Q: How can a nanobody grip a largely helical site that mixes greasy side chains with charged and polar ones? The target is a MerR family transcriptional regulator from Leptolyngbya sp. FACHB-261.

Target: MRLTQILQPQLCISVSSIARFLGIPEQMICRYEHWPHQLFVHRKDRGGQLVSYRVFAEWVEACAKTIQACADLRVLEWLGQVIRAECQRFDYSEPVVEKWRQLWRQQHYQLRVTRALAAKTASTPSQGLGQS

Starting nanobody: EVQLVESGGGLVQPGRSLTLSCAASGFTFGRGSSGWYRQAPGKQRELVAAILFGATFYADSVKGRFTISRDNAKNSIYLQMNSLRPEDTALYYCAASEIGRPSYQYWGQGTQVTVSS

Modelled complex:
């Protein structure tokens, strides 16, 4: 599974972001749609145009949000492999890659700590049992 | 208050199919992560499948046989279990979390699946 398949269903790219990237007024944009692989934009001045999702800050934020939504270590490790493959295929600036890496490491740590605490709590007698 | 309620468990013969459902109240599946865990007697709870926005993850033991899905209109997730084996016998739990939490916050009570001849 590729990163676009994961992020596209949650993307909400604003008309202001599209207008800013294209260098046109917002009023020039007739409509836009989040297609499976690229953003479709219908402009008054030239008709339809496809734009990579990767040019938008919302893409970077969607990946960050997805990392933070992982609640299981196996899922997070799988997502890390998907992101690594993405960064091998597309040129991302080092600040973006480092942001995703730091969020991934932070989430990984939190999941490990929570799993360890759950294991310790399971070995503690419950309050309210008279024979503990 | 958040509640997750599983249904659809039962006794089935090997090779048959079963569909589990999990309905949520107080939580919206499309805004977070969710999945199915199972626990057989004497074994640790294990992840079966997870759904995370547009992504699905499966444990190797169920890949190709089980399918997780989400229906946002019904605020429910499902687990379609095909080609069931005796090894799939377990108590199945629905789990969910909001974004940014270090684990699944909400758990159902579980629904029993028993696969035996």
């Amino acid at each position: 599974m590729r990163l676009t398949q994961i992020l596209q269903p949650q993307l909400c790219i604003s008309v202001s972001s599209i207008a800013r990237f294209l260098g046109i007024p917002e009023q020039m944009i007739c409509r836009y749609e989040h297609w499976p692989h690229q953003l479709f934009v219908h402009r008054k001045d030239r008709g339809g145009q496809l734009v990579s999702y990767r040019v938008f800050a919302e893409w970077v934020e969607a990946c960050a949000k997805t990392i933070q939504a992982c609640a299981d270590l196996r899922v997070l490790e799988w997502l890390g492999q998907v992101i690594r493959a993405e960064c091998q295929r597309f040129d991302y600036s080092e600040p973006v890659v480092e942001k995703w890496r730091q969020l991934w490491r932070q989430q990984h740590y939190q999941l490990r700590v929570t799993r360890a605490l759950a294991a310790k709590t399971a070995s503690t007698p419950s309050q309210g049992l008279g024979q503990s | 208050e958040v509640q997750l309620v599983e249904s659809g468990g039962g006794l089935v013969q090997p090779g048959r199919s079963l569909t589990l459902s999990c309905a949520a109240s107080g939580f919206t599946f499309g805004r977070g992560s969710s999945g199915w865990y199972r626990q057989a007697p004497g074994k640790q709870r294990e992840l079966v499948a997870a759904i995370l926005f547009g992504a699905t993850f499966y444990a190797d033991s169920v890949k190709g046989r089980f399918t997780i899905s989400r229906d946002n209109a019904k605020n429910s997730i499902y687990l379609q279990m095909n080609s069931l084996r005796p090894e799939d016998t377990a108590l199945y739990y629905c789990a969910a979390s909001e974004i940014g939490r270090p684990s699944y916050q909400y758990w159902g009570q579980g629904t029993q699946v028993t696969v035996s001849s």

A: All structures and binding outcomes here are computational estimates, not measurements. Numbering runs sequentially along each chain, without an antibody scheme. Mutations are always in the binder, and each design builds on the best so far, the template.

Q: Binder Ser103 lies against target Thr114, and Tyr104 against target Ala71. What do p.Ser103Asp and p.Tyr104Trp do?

A: The predicted effect is negative. Both contacts persist, and Trp104 adds target Asp72 and a hydrogen bond to Ala71's backbone. However, binder Phe53 and Ile99 lose contacts, which may outweigh that gain.

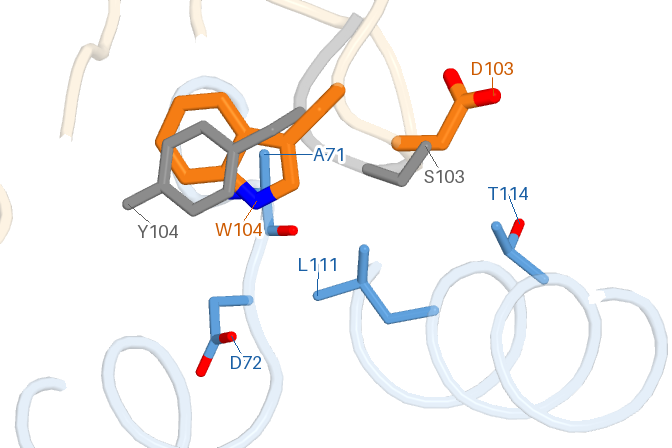
Mutations p.Tyr104Trp and p.Ser103Asp, old side chains gray and new orange, with target Ala71, Asp72 and Thr114 in blue. The close-ups each come from a single predicted structure, whose polar contacts are dashed; the text follows the consensus of the predictions, so the two can differ.

Q: Phe53 touches target Gln10, Lys65, Thr66 and Ala69, while Arg101's backbone hydrogen-bonds to target Gln107. What about p.Phe53Pro with p.Arg101Ile?

A: The prediction is strongly negative, and no reliable binding arrangement emerges. Losing the broad aromatic contact is a plausible cause, though neither mutation is isolated.

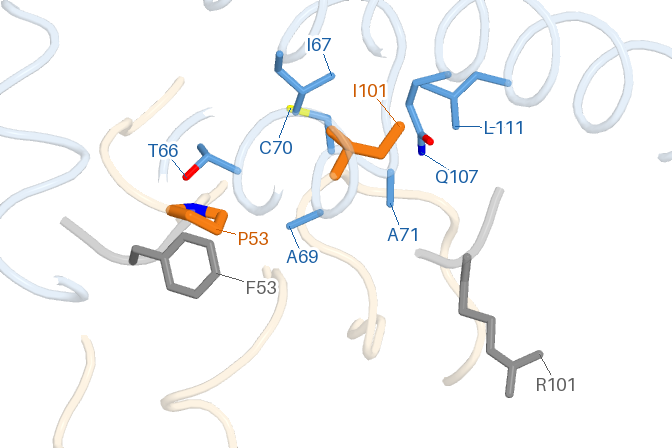
Mutations p.Phe53Pro and p.Arg101Ile overlaid on the template's pose, near target Thr66, Ala69 and Gln107.

Q: And p.Gly54Asn with p.Tyr104Leu? The glycine grazes the target's N-terminal stretch; the tyrosine meets target Ala71.

A: The effect comes out negative. Asn54 reaches target Pro9 and Leu104 keeps Ala71, but binder Leu47, Phe53 and Ile99 shed contacts, possibly explaining the decline.

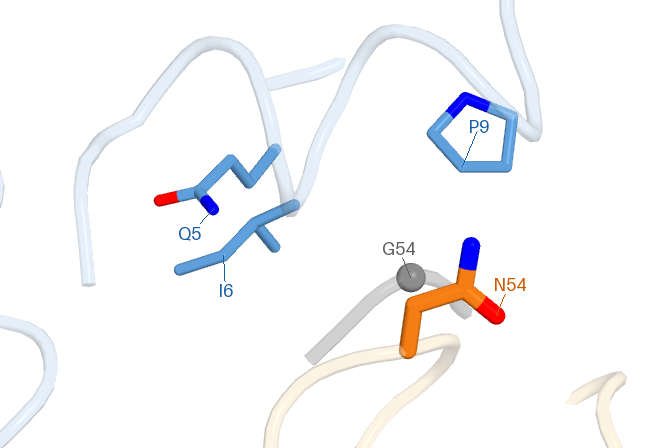
Mutation p.Gly54Asn beside target Gln5, Ile6 and Pro9.

Q: Ser33 hydrogen-bonds to the backbone of target Ala69. What if p.Ser33Phe accompanies p.Gly54Tyr at that loosely engaged glycine?

A: The predicted effect is positive, and this becomes the template. The pose shifts, with Phe33 covering target Ala71, Asp72 and Val75, and Tyr54 meeting target Pro9 and Gln10. Burying more surface probably repays the lost hydrogen bond and binder Ile99's lost packing.

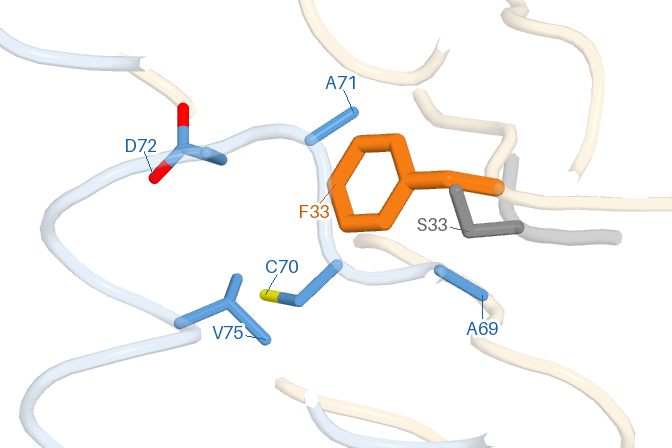
Mutation p.Ser33Phe among target Ala69, Ala71, Asp72 and Val75.

Q: Thr56 skims target Met1 and Trp78, and Glu98 has no stable partner. How do p.Thr56Pro and p.Glu98Asp fare?

A: Their predicted effect is positive, so both are kept. Pro56 settles against target Met1, while Asp98 stays unengaged. Proline may stiffen the CDR2 loop, though either mutation could contribute.

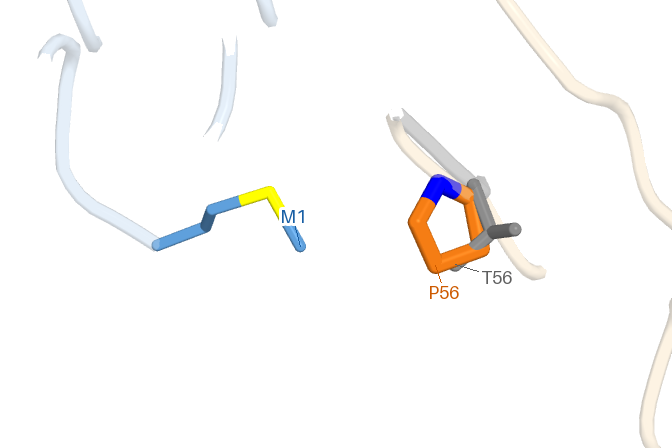
Mutation p.Thr56Pro beside target Met1.

Q: Phe33 covers target Ala71, Asp72 and Val75; Phe53 covers target Gln10, Thr66 and Ala69. What follows from p.Phe33Trp and p.Phe53Ser?

A: A large negative effect, with the binder no longer placed reliably. Tryptophan may be too bulky, or serine too small to replace a ring.

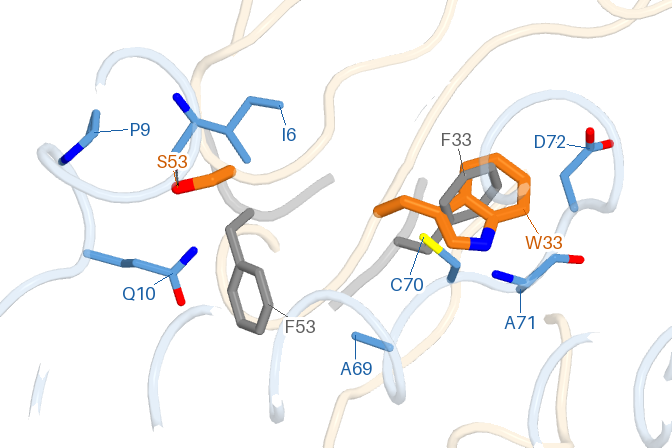
Mutations p.Phe33Trp and p.Phe53Ser with target Gln10, Ala69, Ala71 and Asp72.

Q: Consider p.Leu52Val, p.Tyr54Phe and p.Ala55Leu. On the target, the leucine contacts Thr66, Ala69 and Cys70, the tyrosine Pro9 and Gln10, and the alanine Ile6.

A: Together they are strongly negative. Phe54 keeps its partners and Leu55 adds target Trp78, but Val52 loses target Thr66, and binder Pro102 loses its packing. The reshaped loop may sit less well.

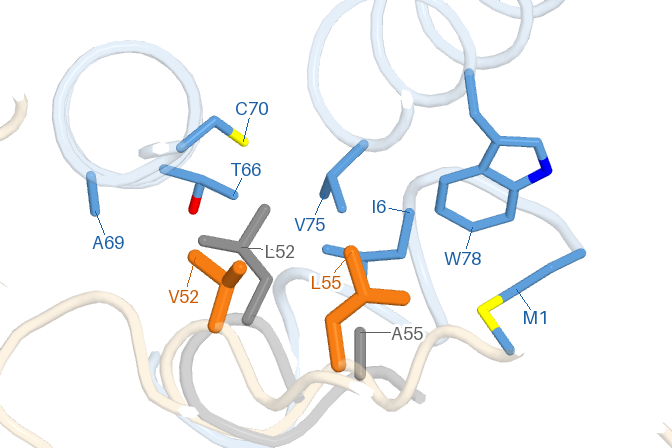
Mutations p.Leu52Val and p.Ala55Leu with target Ile6, Thr66, Cys70 and Trp78.

Q: What about p.Pro56Val and p.Ser103Thr? Pro56 rests on target Met1, while Ser103 only brushes the target helix around Gln110.

A: The predicted effect is sharply negative. Thr103 engages Gln110, but Val56 hardly reaches Met1, suggesting that proline's shape matters.

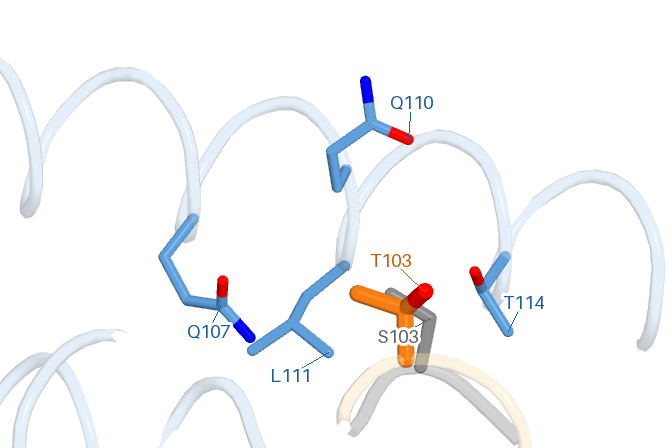
Mutation p.Ser103Thr facing target Gln107, Gln110, Leu111 and Thr114.

Q: With Tyr54 on target Pro9 and Gln10, and Ala55 on target Ile6, what do p.Tyr54Phe and p.Ala55Trp bring?

A: A strongly negative prediction. Those contacts survive and Trp55 adds target Met1 and Trp78, but binder Pro56 loses Met1. Tryptophan may displace its neighbour; the missing tyrosine hydroxyl could also matter.

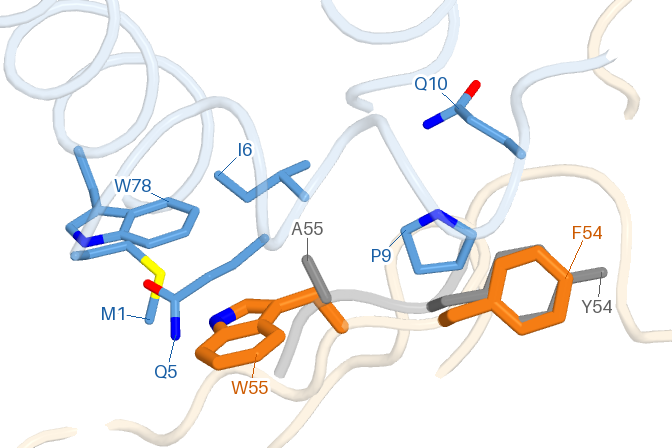
Mutations p.Ala55Trp and p.Tyr54Phe with target Met1, Ile6, Pro9 and Trp78.

Q: Leu52 spans target Thr66, Ala69 and Cys70, while Ile99 just grazes Ala69. And p.Leu52Met with p.Ile99Pro?

A: The effect is heavily negative. Met52 trades Thr66 and Ala69 for target Val75, and Pro99 has no lasting contact. Methionine may fit less snugly, or proline may distort CDR3.

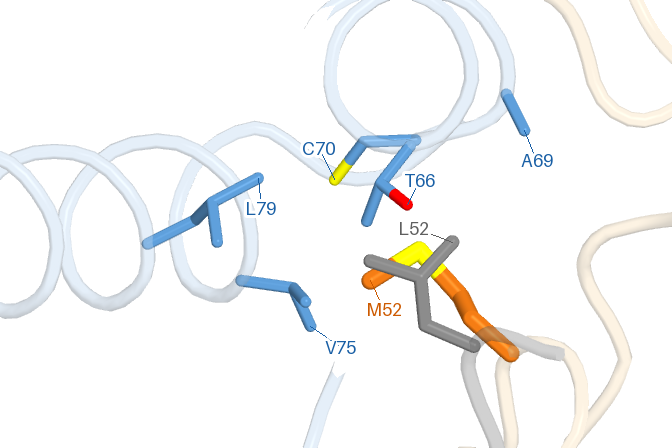
Mutation p.Leu52Met among target Thr66, Ala69, Cys70 and Val75.

Q: Ala55 touches target Ile6, and Tyr104 now lacks a regular partner. What of p.Ala55Ser and p.Tyr104Phe?

A: This design is predicted negative. Ser55 keeps Ile6 and Phe104 stays unengaged, but binder Pro56 loses target Met1. A hydroxyl may suit this greasy patch poorly.

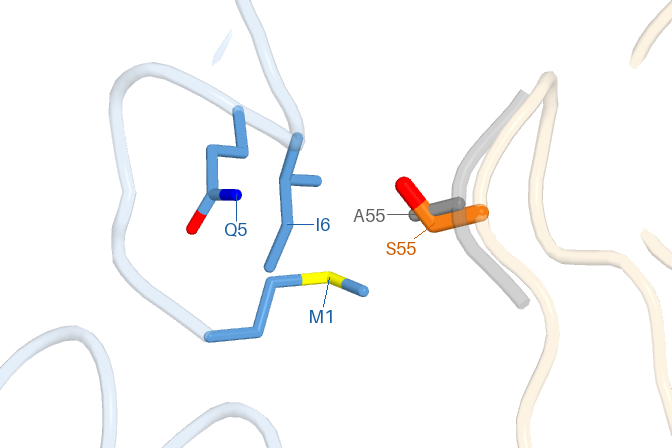
Mutation p.Ala55Ser near target Met1, Gln5 and Ile6.

Q: Suppose p.Leu52Ile and p.Pro56Ser replace the leucine on target Thr66, Ala69 and Cys70 and the proline on target Met1?

A: A large negative effect is predicted. Ile52 retains its partners, but Ser56 releases Met1, and binder Pro102 and Gln105 lose contacts. A more flexible CDR2 could be responsible.

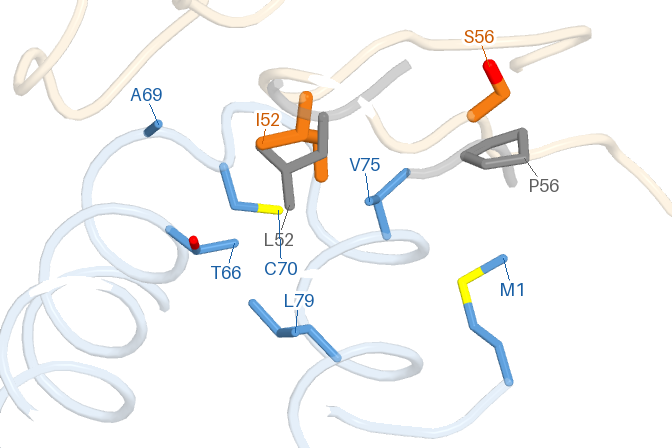
Mutations p.Leu52Ile and p.Pro56Ser with target Met1, Thr66, Ala69 and Cys70.

Q: Leu52 and Phe53 share target Thr66 and Ala69, while Ser103 skims target Thr114 and its neighbours. How about p.Leu52Val, p.Phe53Tyr and p.Ser103Arg?

A: The outcome is strongly negative. Tyr53 adds target Lys65 and Arg103 engages Thr114, but Val52 again loses Thr66 and binder Pro102 its packing. Valine may be too short.

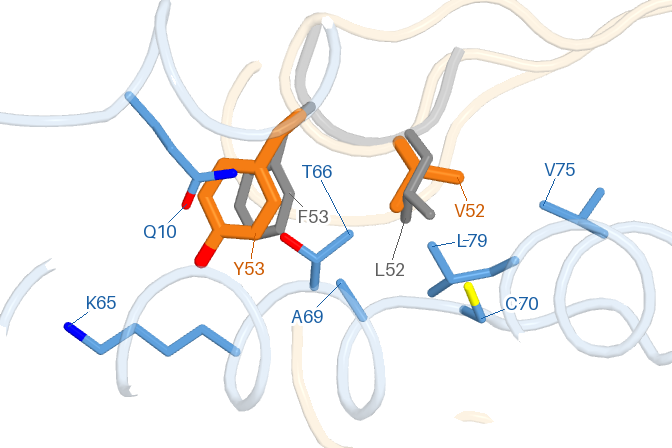
Mutations p.Phe53Tyr and p.Leu52Val with target Gln10, Lys65, Thr66 and Ala69.

Q: Phe33 covers target Ala71, Asp72 and Val75, Ile99 brushes target Ala69, and Tyr106 has no firm contact. What do p.Phe33Met, p.Ile99Ala and p.Tyr106Leu do?

A: Their predicted effect is positive, making this the template. Met33 adds target Cys70, Ala99 sits against Ala69, and Leu106 reaches target Ser132. Flexible methionine and smaller side chains may allow a closer fit, though their contributions cannot be separated.

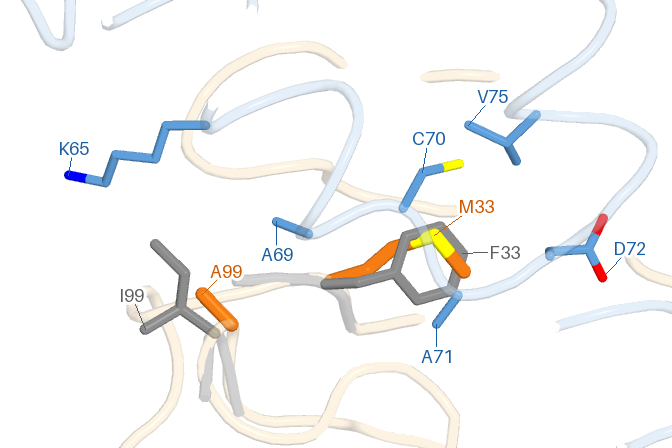
Mutations p.Phe33Met and p.Ile99Ala with target Ala69, Cys70, Asp72 and Val75.

Q: And p.Ala55Trp with p.Ser103Gln, where alanine meets target Ile6 and serine grazes target Thr114?

A: The prediction is negative. Gln103 engages Thr114 and Trp55 adds target Met1 and Trp78, but binder Pro56 again loses Met1, consistent with crowding.

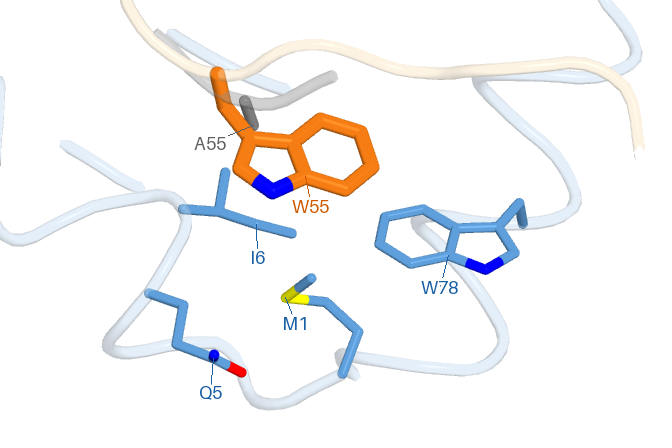
Mutation p.Ala55Trp beside target Met1, Ile6 and Trp78.

Q: Which design is best overall?

A: The one carrying p.Ser33Met, p.Gly54Tyr, p.Thr56Pro, p.Glu98Asp, p.Ile99Ala and p.Tyr106Leu. Against the start, the predicted effect is strongly positive, and its interface is modelled confidently.

Its sequence: EVQLVESGGGLVQPGRSLTLSCAASGFTFGRGMSGWYRQAPGKQRELVAAILFYAPFYADSVKGRFTISRDNAKNSIYLQMNSLRPEDTALYYCAASDAGRPSYQLWGQGTQVTVSS

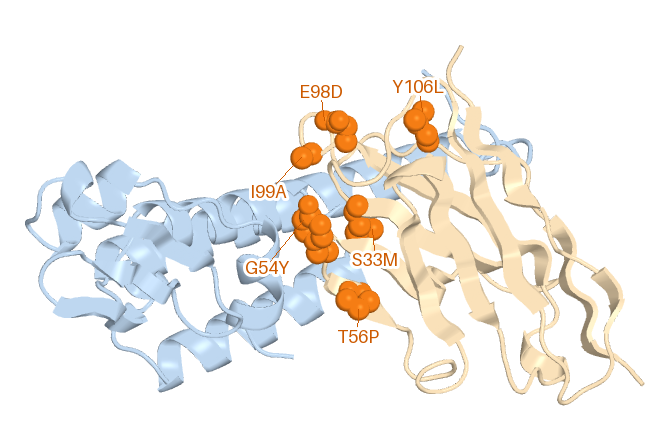
The final complex, target pale blue and binder pale orange, with side chains that differ from the start as orange spheres.

Q: What does this target want from a binder?

A: The predictions favor closely fitted, mostly nonpolar packing. In CDR2, that means Leu52 and aromatic Phe53 on target Thr66 and Ala69, Tyr54 on target Pro9 and Gln10, small Ala55 on target Ile6, and rigid Pro56 on target Met1. Flexible Met33 covers the target's Cys70 to Asp72 loop, while compact Ala99 and Pro102 meet target Ala69. Binder Tyr37 hydrogen-bonds to target Asp72 and Phe57 lies on target Arg74, Val75 and Trp78, though neither is varied.

The predictions disfavor designs that replace binder Leu52, Phe53 or Pro56, or put bulk or polarity at 55, although each lesson rests on combined mutations. They also warn against gaining a contact at the cost of existing packing.